Side-Chain Replacements in a Nanobody Against a Cyanobacterial MSMEG_0570 Family Protein

The target was an MSMEG_0570 family nitrogen starvation response protein from Cyanophyceae: MPAVTFDIVWPDGSQDQFYSPSTVVHDYFQVGQGYALADFVHRSQTALTLASKRVEQRYGSPCSLALRQLQRVEQKASTFMDQPNAQVTILANDH

The starting binder was a nanobody (VHH) of 119 residues: QLQLVESGGGLVQAGGSLRLSCTASGRRLRMGWFRQGPGKEREFVALISRKDGTTYYADSVKGRFTISRDNAKNTLYLQMNSLKSEDTAVYYCAAYPFRSSEETPKHYWGKGTRVTVSS

The two are predicted to dock like this:
Amino acid sequence: MPAVTFDIVWPDGSQDQFYSPSTVVHDYFQVGQGYALADFVHRSQTALTLASKRVEQRYGSPCSLALRQLQRVEQKASTFMDQPNAQVTILANDH
Amino acid sequence: QLQLVESGGGLVQAGGSLRLSCTASGRRLRMGWFRQGPGKEREFVALISRKDGTTYYADSVKGRFTISRDNAKNTLYLQMNSLKSEDTAVYYCAAYPFRSSEETPKHYWGKGTRVTVSS
């Protein structure tokens, strides 16, 4: 399964790398697109859970990296809960 | 250690244009513009990649704003055309180091330059 990485920019301008063990994430995020915070979290939950299930079906256990990525998304997003119109922006990897 | 200095803000009528500049000290990095309107959260405006110069824009400014960079002058630009009252904000230049650590921030901000669009 090809892994995918892209960058995200949080509402405060901080940047993180987003990892998925499956290309299924492309069905949920488009490079260059901004997403409202709640929508970003929901899409991340759906995409990374599905990606982890695909790893489990093929290899016998859930993807710990996908689940850690989801945990980091949820933790970071919680710091912006007082900004209901905040957006997260998807960027191509610029290593 | 990285310093970012914005300029070019001012008062302009709706439909008008302004060009913002951001002079950076140091290496060429991923750079961009954010803005914060009165009583609003900071929001993404535009970004230019370090490596290949790929540009990204918020939907609200796409087609009206153009980000560019002059590498010889270490200067980032934002050309803002067809300005609307909604574009009224303090505009901040941002830069992202290639590597970050406890000693280097994950990102740097300028002081901001104010743009006011009157209707």

The site consisted mainly of target strands and loops, with nonpolar surface at V9, G13 and L91 and acidic groups at D7 and D94. In the starting binder, R30 paired with both acids, while F34, F44, L47, Y56, Y96 and W109 lay against the strands. Residues are numbered sequentially along each chain, without an antibody numbering scheme.

All structures and outcomes here were computed rather than measured, and real binding may differ. Each mutant was compared with its parent, the best design up to that point.

1. The binder replacement Y96F was predicted to bind worse. Y96 had rested against target G13 and Q15 and hydrogen-bonded to the G13 backbone. Phenylalanine keeps the ring but lacks the hydroxyl, which suggests that this bond mattered, although the mutant could not be placed reliably.

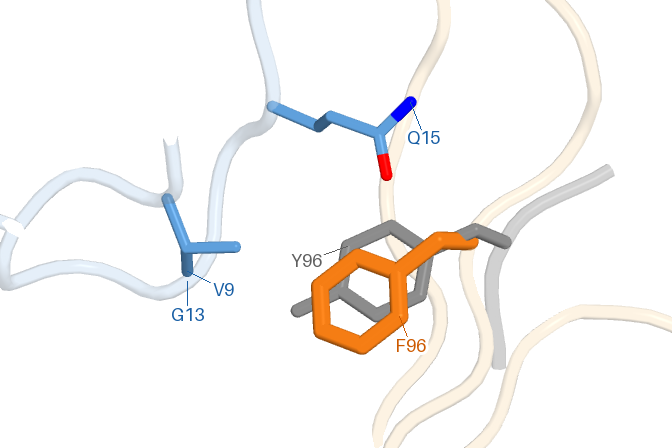
Y96F near target V9, G13 and Q15, with the old side chain in gray, the new one in orange and target residues in blue. Throughout, dashed lines are the polar contacts of just the one model drawn; the description keeps to bonds found in a majority of the models.

2. With R50N and Y96L together, the nanobody was predicted to bind far worse. Binder R50 had formed backbone hydrogen bonds with target D94, and leucine could not reproduce the bond from Y96 to target G13. The new pose was uncertain, and the two effects could not be separated.

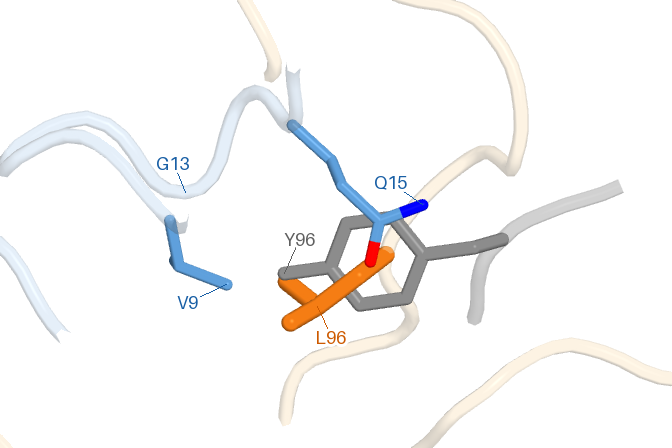
Y96L beside target V9, G13 and Q15.

3. The pair S49H and K51Q gave much worse predicted binding. Binder S49 had only grazed target D94, while K51 had bonded to D94 through its backbone and leaned on target H95. Histidine may have crowded a space suited to serine, but without a dependable pose, either replacement could have been responsible.

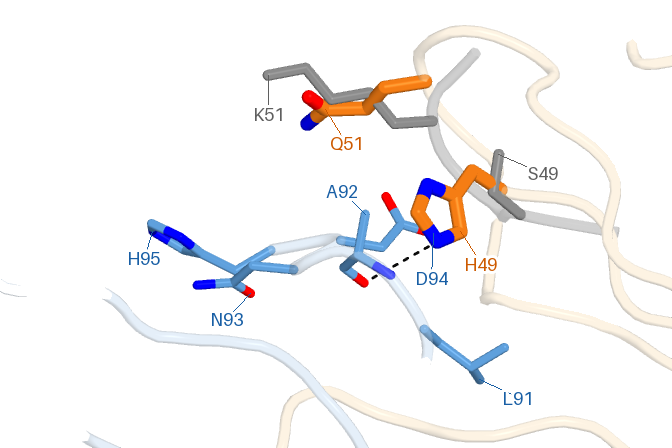
S49H and K51Q with the target segment from L91 to H95.

4. E102S left predicted binding about the same, and the parent was retained. Neither glutamate nor serine made a lasting target contact, consistent with a side chain that contributed little to the interface.

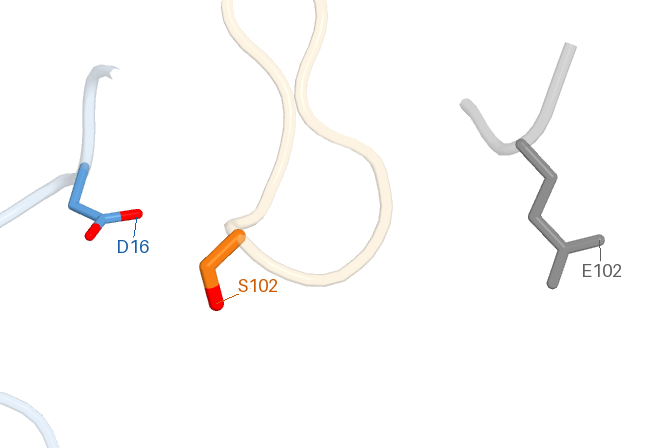
E102S near target D16, with the old binder superimposed on the new pose.

5. The R28S mutant was predicted to bind better and became the parent. Neither residue touched the target consistently. Elsewhere, binder R50 and K51 lost their backbone hydrogen bonds with target D94, and binder E41 came near the similarly charged target D82. These changes did not explain the gain, but they suggested that those bonds were dispensable.

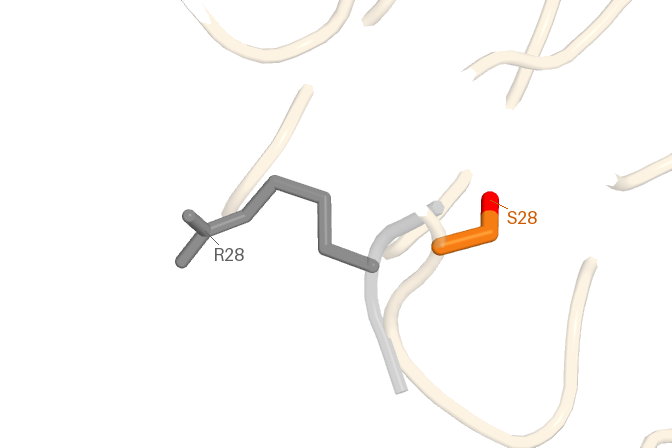
R28S, with no target residue close enough to be drawn.

6. R30Y made predicted binding far worse. The arginine had formed salt bridges with target D7 and D94, hydrogen-bonded to Q15 and the A92 backbone, and lain against L91. No trustworthy pose emerged for the mutant. A neutral tyrosine probably could not stand in for a charged group that donates hydrogen bonds in several directions.

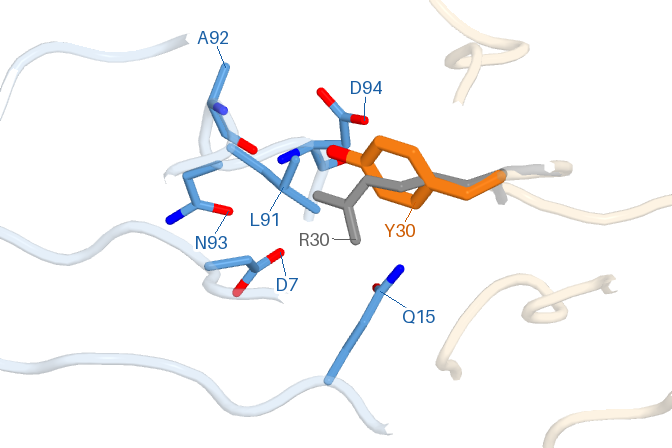
R30Y laid onto the parent's pose, among target D7, Q15, L91, A92 and D94.

7. A mutant carrying L29F and Y96R was predicted to bind far worse. Binder L29 had rested on target D94, and Y96 on target G13 and Q15. A flexible, charged arginine may cover glycine less well than a flat ring does, but the new contacts were unresolved and L29F may have contributed.

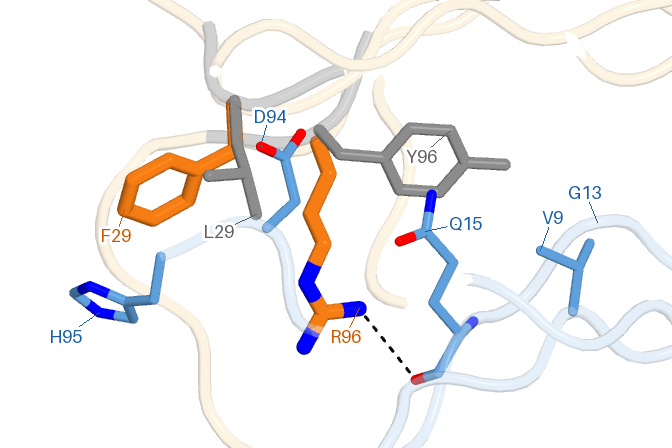
Y96R and L29F with target V9, G13, Q15, D94 and H95.

8. Predicted binding was much worse after S49D. In this parent, binder S49 hydrogen-bonded to target D94. Although the mutant's position was uncertain, aspartate would likely have exchanged that bond for repulsion between two carboxylates.

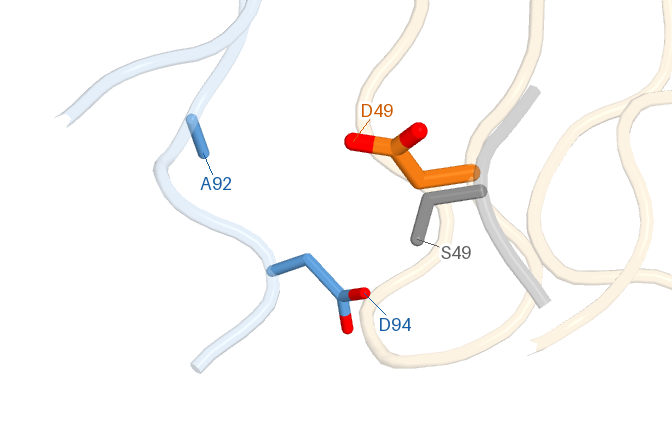
S49D next to target A92 and D94.

9. The Y56D mutant was predicted to bind far worse. Y56 had packed against target G32 and L91 and hydrogen-bonded to the A92 backbone. No reliable pose was obtained, but aspartate was probably too short to preserve these contacts and too polar to sit comfortably against leucine.

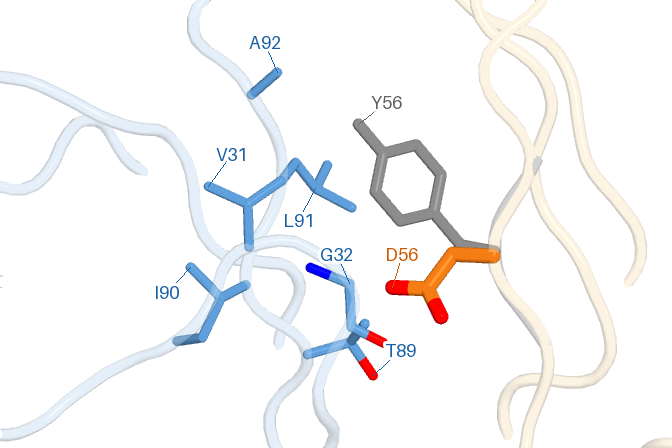
Y56D laid onto the parent's pose, near target V31, G32 and T89 to A92.

10. Combining R30Y with Y96L gave far worse predicted binding. The pair removed both the charge that engaged target D7 and D94 and the hydroxyl that reached target G13. The mutant could not be positioned with confidence, and since R30Y alone had already caused a large loss, the share due to Y96L was unknown.

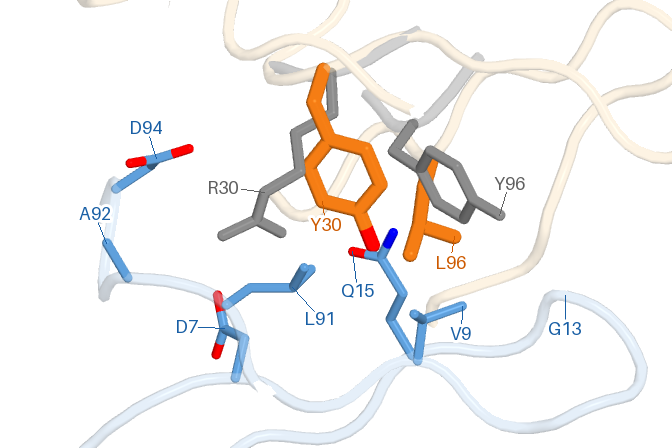
R30Y and Y96L laid onto the parent's pose, with target D7, G13, Q15, L91 and D94.

11. With R30S, the nanobody was predicted to bind far worse. Serine has neither the charge nor the reach to link target D7, Q15, A92 and D94, and its placement was uncertain. Poor results with both a small and a large neutral residue pointed to the loss of arginine's chemistry as the cause.

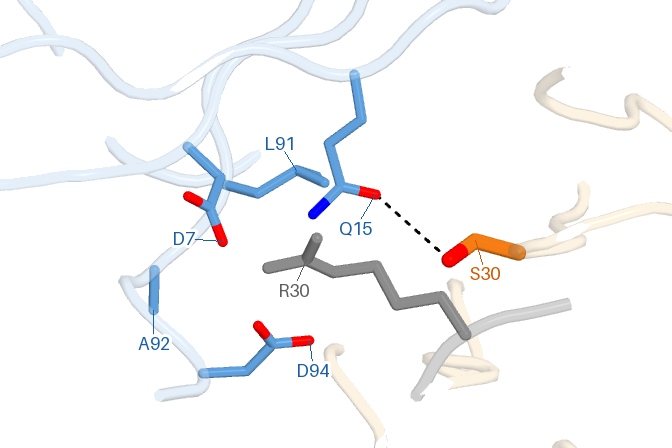
R30S among target D7, Q15, L91, A92 and D94.

12. P105S was predicted to bind better and was carried forward with R28S. Proline had made no persistent contact, whereas serine lay against target Q15. Binder S100 also gained contact with Q15, and binder R99 with target H95. Replacing proline frees the backbone and restores an amide hydrogen, which may have let this loop settle along the target strand.

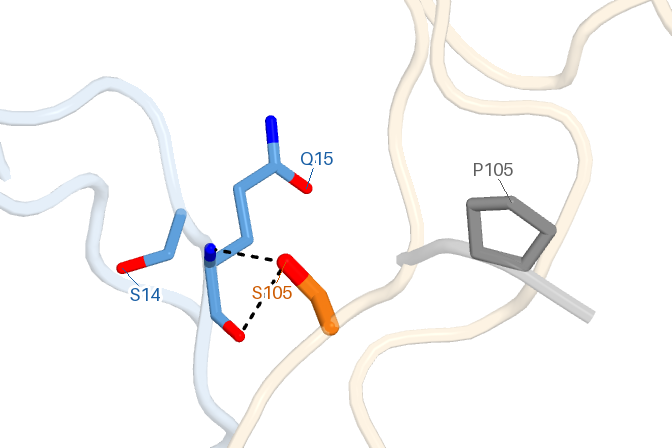
P105S beside target S14 and Q15, with the old binder superimposed on the new pose.

13. The replacement P97I gave much worse predicted binding. Neither residue held a target contact. Binder R99 lost target H95, and binder S100 lost target Q15 and D16. Meanwhile, binder F34 and L47 gained packing against target V9, as did binder L29 against target D94. This mixed exchange did not readily explain so large a loss.

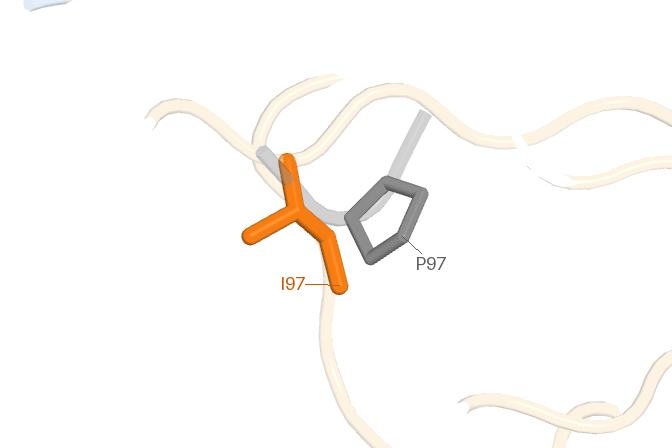
P97I, with no target residue near enough to be shown.

14. Together, R30Y and H107A were predicted to bind far worse. The salt bridges of R30 could no longer form, and alanine lacked the ring that H107 had set against target G13 and S14. The new arrangement was unclear, and R30Y could have accounted for the result by itself.

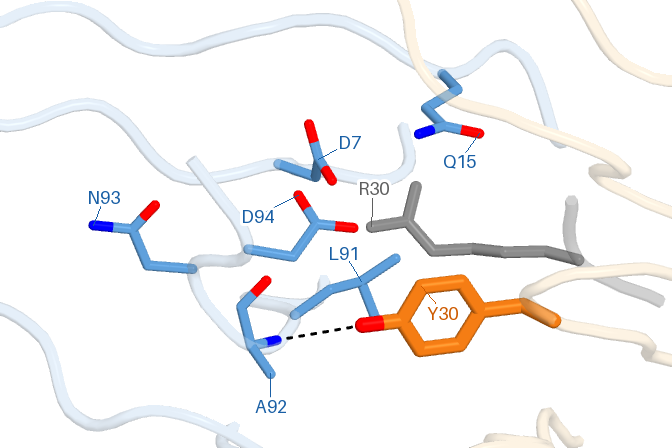
R30Y with target D7, Q15 and L91 to D94.

15. R30Y alone, now in the parent containing S105, was predicted to bind far worse. Here the tyrosine could be placed: it touched target L91 and H95 and kept a hydrogen bond to the A92 backbone, while binder K51 gained contact with target D94. Both salt bridges and the bond to target Q15 were gone, and the added packing apparently did not compensate.

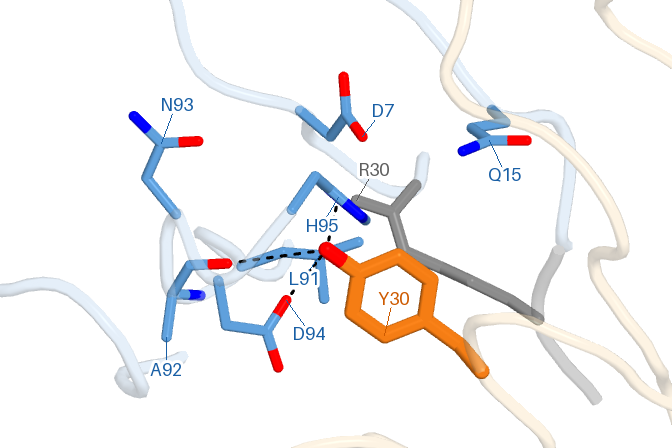
R30Y with target D7, Q15 and L91 to H95.

16. The mutant combining L29H and P97I was predicted to bind better, and both replacements were kept. H29, like leucine, only brushed target D94, and I97 had no lasting contact. Binder F98 gained packing against target D94 and H95, and binder F34 against target V9, while R99 and S100 lost the same contacts as in mutant 13. Comparison with that mutant showed that L29H made the difference when I97 was present, although its own contacts did not reveal why.

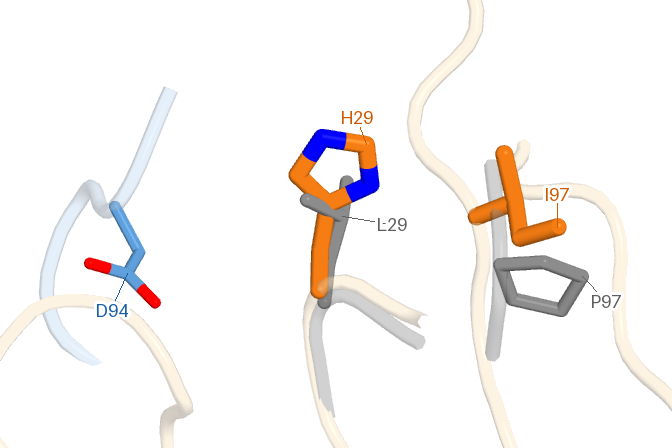
L29H and P97I with target D94.

The best design was mutant 16, which carried R28S, L29H, P97I and P105S and was predicted to bind far better than the start: QLQLVESGGGLVQAGGSLRLSCTASGRSHRMGWFRQGPGKEREFVALISRKDGTTYYADSVKGRFTISRDNAKNTLYLQMNSLKSEDTAVYYCAAYIFRSSEETSKHYWGKGTRVTVSS

Its interface was modelled with confidence. Binder E103 and S105 formed backbone-to-backbone hydrogen bonds with target Q17 and Q15, respectively, and binder T104 hydrogen-bonded to target D16. Binder R30 kept its salt bridge to target D7 but now only packed against D94.

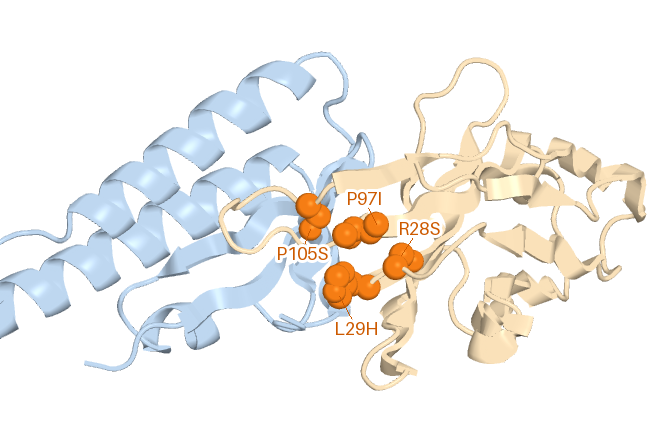
The final complex, with the target in pale blue, the binder in pale orange and side chains that differ from the start as orange spheres.

Against this target, the predictions favored arginine at binder position 30 to meet the acidic patch, and a small, neutral serine at 49 to bond with target D94. They favored tyrosines at 56 and 96, each supplying a ring for packing and a hydrogen bond to the target backbone. Binder F34, F44, L47 and W109 added nonpolar contacts, though they were never varied. Serine was preferred at 105, where the loop ran along a target strand, and also at 28, while isoleucine at 97 was favored only alongside histidine at 29. The predictions argued against neutralizing position 30, placing an acid at 49 or 56, or removing the hydroxyl at 96.